A surface that mixes exposed hydrophobic side chains with charged ones poses a double problem: a binder must cover the former without stranding the latter away from water or a polar partner. Such a site occurs on the ligand binding domain-containing AsnC/Lrp transcription regulator of a Thorarchaeota archaeon, where helical valines lie among acidic and basic residues. The binder is an antibody Fv. All structures and binding outcomes here are computed predictions, not experimental measurements.

Target sequence: MIVVKIFLTIKVEPNYTDTVLSQLRSFKEVSQTCLVDRGCYDIIAIIDVESFEDYRVFSVDTLAKLSHLEDYTSFITLGV

Starting Fv: VH: QVQLQQSGAELSKPGASVKMSCKASGYTFTNYYMHWIKQRPGQGLEWIGYIYPKFDKTEYNQNFKDKATLTADKSSSTAYMELSSLTSEDSAVYYCARLTNRSNYWGQGTTLTVSS VL: DIQLTQSPSSLAVSAGDNVTMSCKSSQSVFDSKVFLNLLAWYQQKPGQSPKLLIYWASSRASGVPDRFTGSGSGTDFTLTISRVQVEDLAIYYCHQYYKGDTFGGGTKLEIK

A model of the two together, with the target as the first chain:
């Protein structure tokens, strides 16, 4: 069984961080979230999927259409 | 075995409203966007909008913001579209569709005829 | 508000011919977050609902014959049908789903 982990850095509209965090936590693909106290982004999320193609589907069908997300950037882990 | 079953043909008068349905089966209804598309006789496809049932989030084509209202009933796995202030321009086939990256599924269409 | 322009509006060919049709977008439909062009091609046969042929500009949907090929990137996209068959009589639509949703005006394919 292969699990691909994608790290997301997420920038959220002001005052909507708790809303976006709650929405992210409702998806089974999202295994971890944390708030970022300092930096260029507001939330770090970990996405667990069986393939990078499954991440692409999740990103386009779900993440890109969430309200109050200003932007996000993905990082593919090296599997260590 | 994903299926989208739309309600039957509608005959309406100008100025009235109509509400049509799209019953989904074979998948988790709340996890996918439901799109609505208009096709007038002999014309192309025109996107109306979508609803995301998990959060009741809607988005509309600008041309349909004052015409269409999209809702969903999560307990019955059914999406609805209401069209208001009907005119002859609203006579068309209306499709519901689950449009995703790798697959999509279309209902059979609901024909609306608006006549006096 | 991304516009899609399809060309030609119609064409007629003989069975066995290869055909090519174009879809041009007013803005790029490339999503750099996933490195995909979010453009699809549909086939609508007379009296039927549309059917997905191609997603991500070049990937064939399940059950779609190898003779249907999608290509292109950014703003310029092409659907090619090799060895056209009589059952390919249809209107073909492109659809972008990068920002909002837009359908092209369609290309009608007739078989002589």
């Amino acid at each position: 069984m292969i699990v691909v982990k994608i790290f997301l850095t997420i920038k959220v509209e002001p005052n909507y961080t708790d809303t976006v965090l709650s929405q992210l936590r409702s998806f089974k693909e999202v295994s971890q979230t944390c708030l970022v106290d300092r930096g260029c982004y507001d939330i770090i999320a970990i996405i667990d999927v069986e393939s990078f193609e499954d991440y692409r589907v999740f990103s386009v069908d779900t993440l890109a259409k969430l309200s109050h997300l200003e932007d996000y950037t993905s990082f593919i882990t090296l599997g260590v | 075995q994903v299926q989208l079953q739309q309600s039957g043909a509608e005959l309406s008068k100008p100025g009235a409203s109509v509400k049509m349905s799209c019953k989904a089966s074979g998948y988790t209804f709340t996890n996918y966007y439901m799109h609505w598309i208009k096709q007038r006789p002999g014309q192309g496809l025109e996107w109306i909008g979508y609803i995301y049932p998990k959060f009741d989030k809607t988005e509309y084509n600008q041309n349909f913001k004052d015409k269409a209202t999209l809702t969903a009933d999560k307990s019955s796995s059914t999406a609805y579209m209401e069209l208001s202030s009907l005119t002859s321009e609203d006579s068309a086939v209306y499709y519901c569709a689950r449009l995703t990256n790798r697959s999509n599924y279309w209902g059979q269409g609901t024909t609306l005829t608006v006549s006096s | 508000d991304i516009q899609l322009t399809q060309s030609p509006s119609s064409l007629a060919v003989s069975a066995g011919d290869n055909v090519t049709m174009s879809c041009k977008s007013s803005q790029s439909v490339f999503d750099s977050k996933v490195f995909l062009n979010l453009l699809a091609w549909y086939q609508q046969k007379p009296g039927q609902s549309p059917k997905l042929l191609i997603y991500w500009a070049s990937s064939r949907a399940s059950g779609v014959p190898d003779r249907f090929t999608g290509s292109g990137s950014g703003t310029d996209f092409t659907l090619t049908i090799s060895r056209v068959q009589v059952e390919d009589l249809a209107i073909y639509y492109c659809h972008q789903y990068y920002k909002g949703d837009t359908f092209g005006g369609g290309t009608k394919l007739e078989i002589k």

Numbering is sequential along each chain. Binder residues are marked HC (heavy chain) or LC (light chain).

In the starting model, CDR-H3 and the LC loops gather around target Arg56, Val57, Val60 and Asp61. CDR-H1 and CDR-H2 meet target Lys65, with CDR-H2 extending to target Phe27, while CDR-L1 reaches a strand at target Asp71.

## Design 1: HC Tyr52

The HC tyrosine 52 to isoleucine variant is likely to bind far less avidly than the starting Fv, which remains the current lead. The CDR-H2 tyrosine only grazes target Phe27, yet the variant cannot be placed reliably on the target. So light a contact does not explain the loss; the ring may also support its own loop.

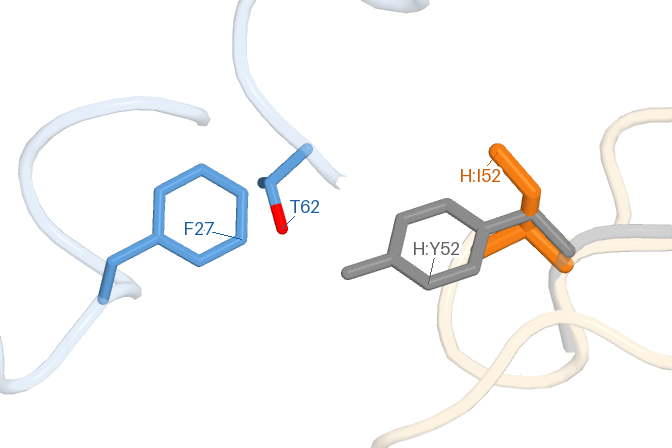
HC tyrosine 52 (gray) to isoleucine (orange), overlaid on the earlier pose, with target Phe27 and Thr62 in blue. Each close-up shows one of several predicted models, with close polar atoms joined by dashes; a bond that most other predictions lack is treated as absent in the text.

## Design 2: LC Leu38

Were the binder to take on LC leucine 38 to methionine, the predicted result would be a large loss of binding. The CDR-L1 leucine rests against target Val60, whereas methionine yields no dependable complex. Both are hydrophobic, which suggests that shape matters and that a longer, flexible chain fits poorly.

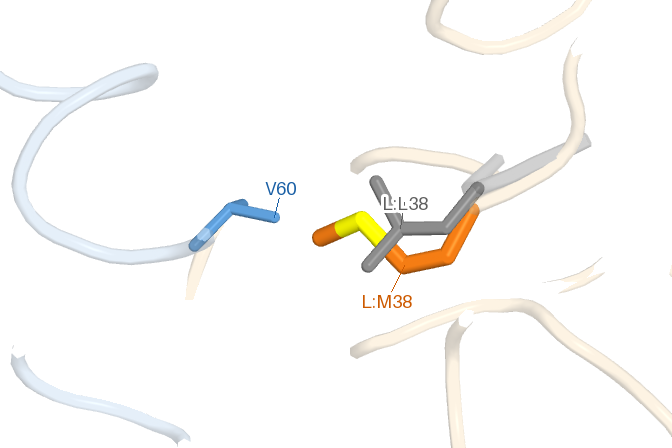
LC leucine 38 to methionine, beside target Val60.

## Design 3: LC Lys33

For LC lysine 33 to phenylalanine, the computed verdict is strongly unfavorable. This CDR-L1 lysine forms a salt bridge with target Asp71 and lies against target Tyr72. The variant's binding geometry is uncertain, but a phenyl ring offers neither charge nor a hydrogen bond donor, and probably leaves the carboxylate without a partner.

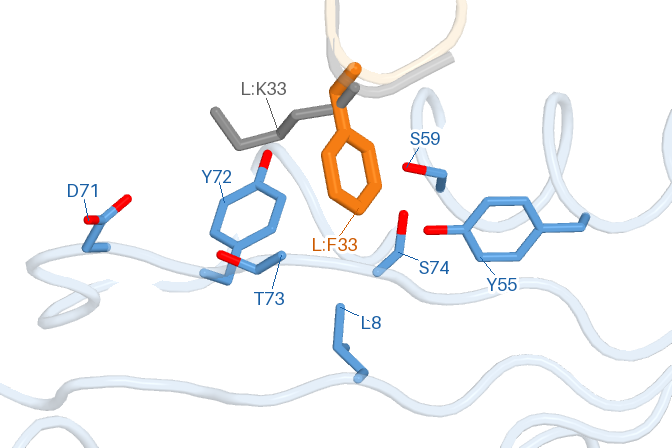
LC lysine 33 to phenylalanine, among target residues including Tyr55, Asp71 and Tyr72.

## Design 4: HC Arg102

Per the model, binding falls sharply from the current lead after HC arginine 102 to tryptophan. The CDR-H3 arginine pairs with target Asp54 and leans on target Val57; with tryptophan, no convincing arrangement emerges. Either the lost charge or the rigid bulk of the indole could be responsible, and this mutation alone cannot separate them.

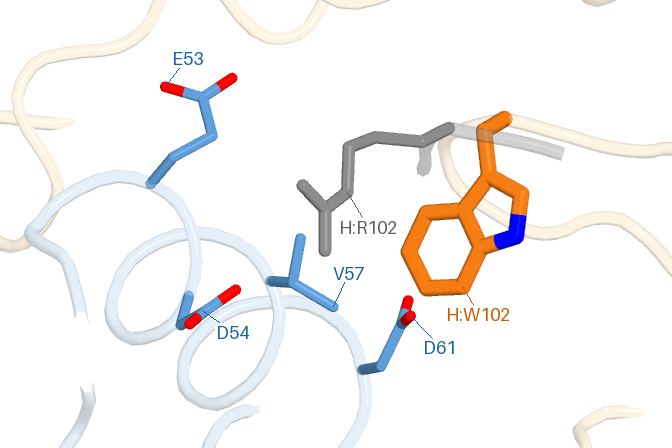
HC arginine 102 to tryptophan, with target Glu53, Asp54, Val57 and Asp61.

## Design 5: LC Asp31

With LC aspartate 31 to glycine, the binder is expected to bind much less tightly. The aspartate merely brushes target Val60, and the variant has no well-defined position on the target, so contacts offer little explanation. Glycine may loosen CDR-L1, which carries several interface residues.

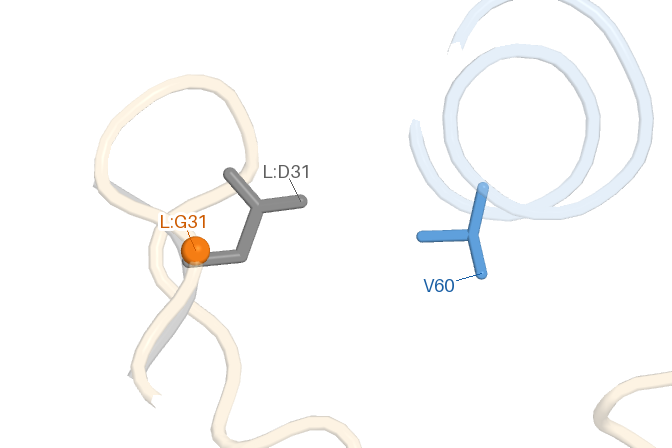
LC aspartate 31 to glycine, near target Val60.

## Design 6: LC Leu38

In simulations of the complex, the LC leucine 38 to glutamine variant is predicted to bind far less favorably than the current lead. Leucine's contact with target Val60 gives way to a complex too uncertain to interpret. Glutamine shares methionine's length and flexibility, and its amide is presumably a poor neighbor for valine's methyl groups.

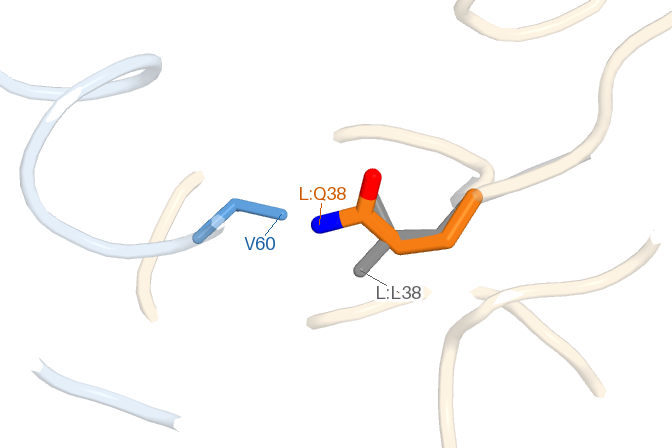
LC leucine 38 to glutamine, beside target Val60.

## Design 7: HC Asn101

The HC asparagine 101 to serine variant is likely to bind far more avidly than the current lead. In CDR-H3, asparagine touches target Val57 and Val60 and hydrogen bonds to target Asp61. Serine gives up the valine contacts but engages that aspartate through both its hydroxyl and its backbone. The smaller residue plausibly lets the loop settle around the carboxylate. The gain comes even though HC Arg102 loses its salt bridge to target Asp54. This design becomes the current lead.

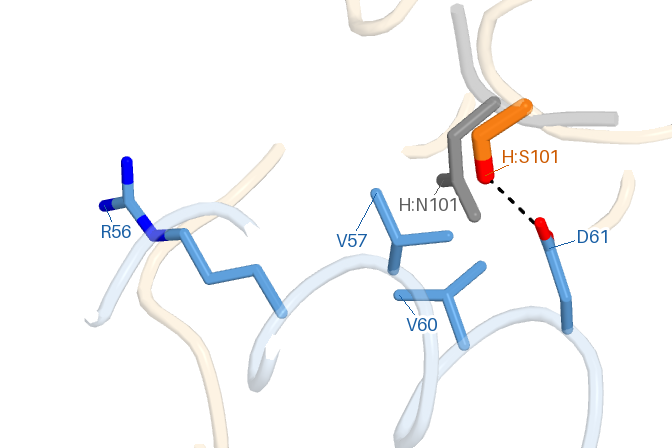
HC asparagine 101 to serine, with target Arg56, Val57, Val60 and Asp61.

## Design 8: LC Lys33

Were the binder to take on LC lysine 33 to histidine, predicted binding would be essentially unchanged. A hydrogen bond replaces the salt bridge to target Asp71, and histidine keeps the contact with target Tyr72 while hydrogen bonding to its backbone. Elsewhere, HC Phe55 parts from target Leu66. Set beside phenylalanine, this suggests that the position needs a polar partner for the aspartate more than a full charge. The current lead keeps lysine.

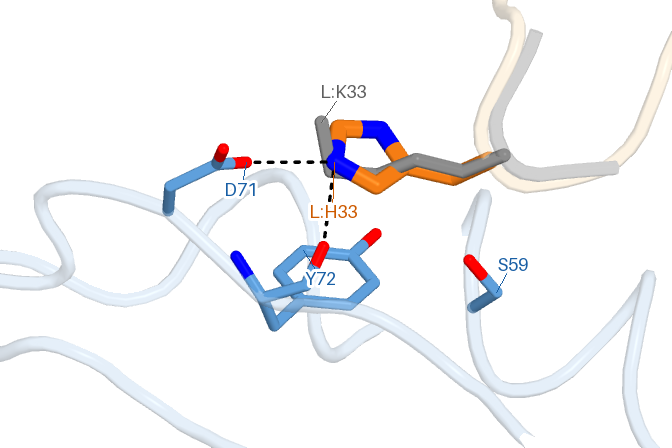
LC lysine 33 to histidine, with target Ser59, Asp71 and Tyr72.

## Design 9: HC Thr100

For HC threonine 100 to proline, the computed verdict is unfavorable. Both residues only skim target Asp61, and HC Arg102 even regains its salt bridge to target Asp54, so contacts do not account for the decline. Proline may restrict the backbone next to HC Ser101. Threonine stays.

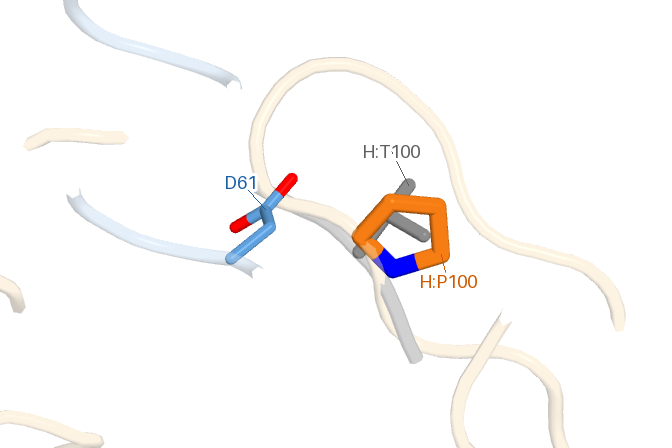
HC threonine 100 to proline, near target Asp61.

## Design 10: HC Tyr52

Per the model, binding moves downward after HC tyrosine 52 to glutamate. In the current lead the ring sits against target Phe27, whereas glutamate finds no lasting partner. HC Lys54 also loses its hydrogen bond to the backbone of target Ser26, and HC Phe55 leaves target Leu66. Together with the isoleucine result, this suggests that the aromatic ring helps position CDR-H2, and tyrosine is retained.

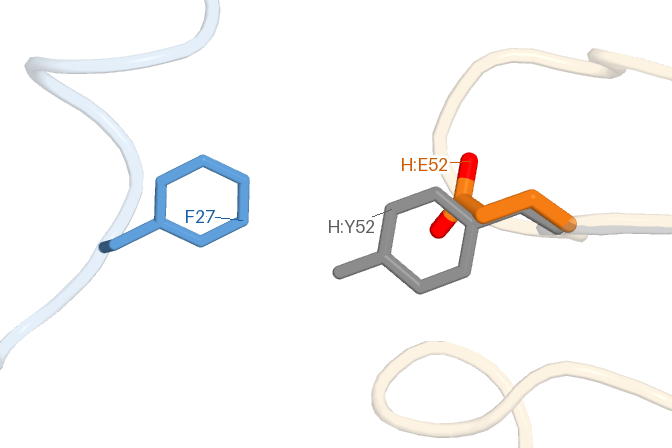
HC tyrosine 52 to glutamate, beside target Phe27.

## Design 11: LC Leu36

With LC leucine 36 to glutamine, the binder is expected to bind less tightly. The CDR-L1 leucine lies against target Arg56, which glutamine scarcely reaches. Arginine has a hydrocarbon stem, and a nonpolar neighbor probably covers it better. HC Phe55 also loses target Leu66. New contacts from HC Arg102 to target Glu53 and Asp54, and from LC Val34 to target Val60, do not compensate, and the mutation is dropped.

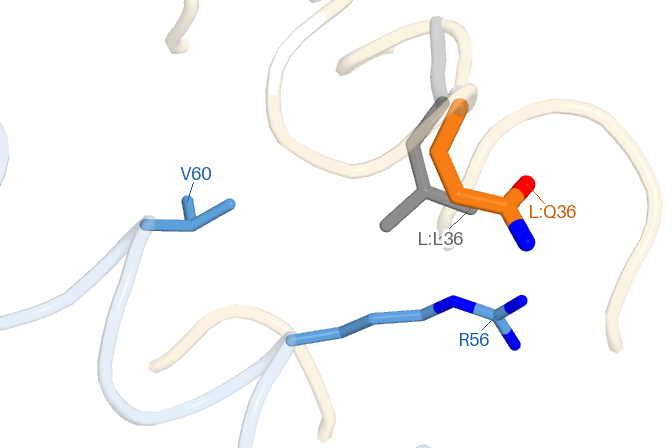
LC leucine 36 to glutamine, with target Arg56 and Val60.

## Design 12: LC Leu38

In simulations of the complex, the LC leucine 38 to valine variant is predicted to bind more favorably than the current lead. Valine preserves the contact with target Val60. Meanwhile HC Arg102 recovers its salt bridge to target Asp54, and HC Phe55 slips off target Leu66. Given the methionine and glutamine results, a compact, branched hydrocarbon appears to suit this position. LC Val38 joins HC Ser101 in the current lead.

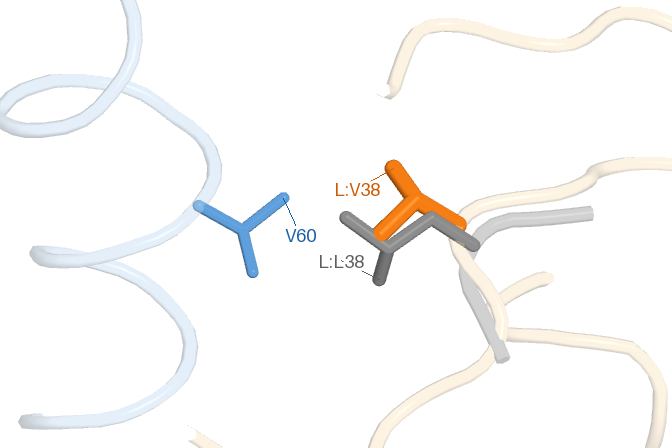
LC leucine 38 to valine, beside target Val60.

## Design 13: HC Arg102

The HC arginine 102 to glutamine variant is likely to bind about as well as the current lead. Glutamine still meets target Val57 but forfeits the salt bridge to target Asp54, and HC Lys57 loses its packing against target Ser67. The charge thus seems dispensable, pointing to bulk or shape as tryptophan's problem. Arginine is carried forward.

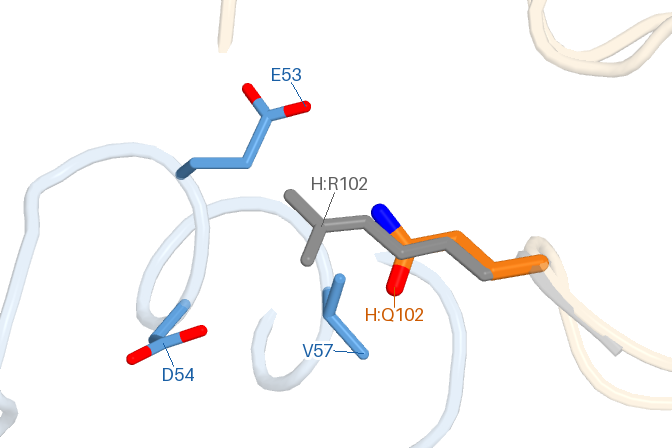
HC arginine 102 to glutamine, with target Glu53, Asp54 and Val57.

## Design 14: LC Trp56

Were the binder to take on LC tryptophan 56 to serine, the predicted result would be a loss of binding. The CDR-L2 indole spans target Glu53, Arg56 and Val57, while serine holds no persistent contact. HC Ser101 picks up target Val57, but CDR-H2 loses contacts with target Ser26, Phe27 and Ser67. The broad ring may therefore steady the whole Fv on the helix, and it is kept.

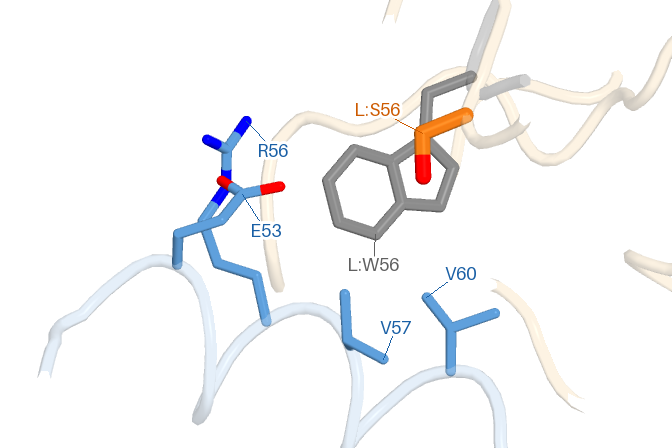
LC tryptophan 56 to serine, with target Glu53, Arg56, Val57 and Val60.

## Design 15: HC Tyr33

For HC tyrosine 33 to leucine, the computed verdict is favorable. Both side chains reach from CDR-H1 to target Lys65, so the differences lie elsewhere. HC Tyr52 now meets that lysine too, HC Phe55 returns to target Leu66, and LC Val34 gains target Tyr55. Against this, HC Lys57 stops packing against target Ser67, and LC Lys33 loses a hydrogen bond to the backbone of target Tyr72. The smaller leucine may give neighboring rings room to close in. The mutation is adopted.

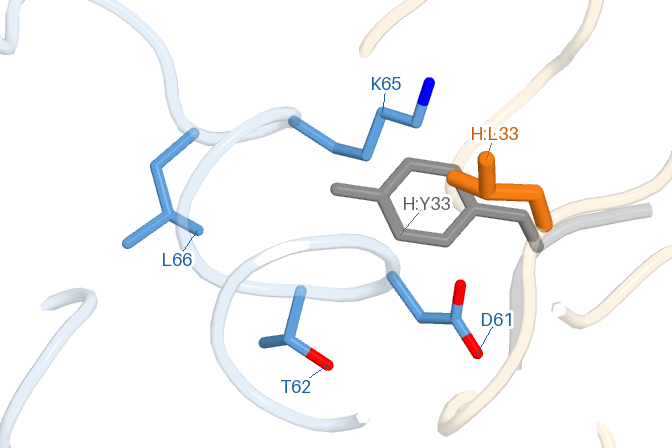
HC tyrosine 33 to leucine, with target Asp61, Thr62, Lys65 and Leu66.

## What the target wants

The best design combines HC Leu33, HC Ser101 and LC Val38. It is predicted to bind far better than the starting Fv, with a confidently modelled interface.

Final Fv: VH: QVQLQQSGAELSKPGASVKMSCKASGYTFTNYLMHWIKQRPGQGLEWIGYIYPKFDKTEYNQNFKDKATLTADKSSSTAYMELSSLTSEDSAVYYCARLTSRSNYWGQGTTLTVSS VL: DIQLTQSPSSLAVSAGDNVTMSCKSSQSVFDSKVFLNVLAWYQQKPGQSPKLLIYWASSRASGVPDRFTGSGSGTDFTLTISRVQVEDLAIYYCHQYYKGDTFGGGTKLEIK

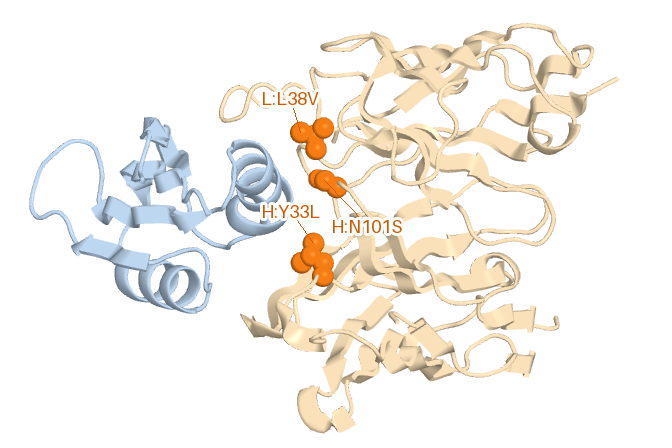
The final complex, with the target pale blue, the binder pale orange and the mutated side chains as orange spheres.

The predictions favor close nonpolar coverage of the target's helical face: a compact, branched residue at LC 38 against Val60, leucine at LC 36 along Arg56, and a broad aromatic at LC 56 over Arg56 and Val57. Target Asp61 is best served by serine at HC 101, hydrogen bonding through side chain and backbone. Around target Lys65, the models prefer leucine at HC 33 beside tyrosine at HC 52, with HC Phe55 covering target Phe27 and Leu66.

The salt bridges appear negotiable, provided LC 33 can hydrogen bond to target Asp71 and HC 102 remains slender and polar. The predictions disfavor large hydrophobic rings at those two positions, long flexible chains at LC 38, polar replacements for LC Leu36 or LC Trp56, and loss of the ring at HC 52. They also argue against glycine at LC 31 and proline at HC 100, where residues that hardly meet the target may shape the loops that do.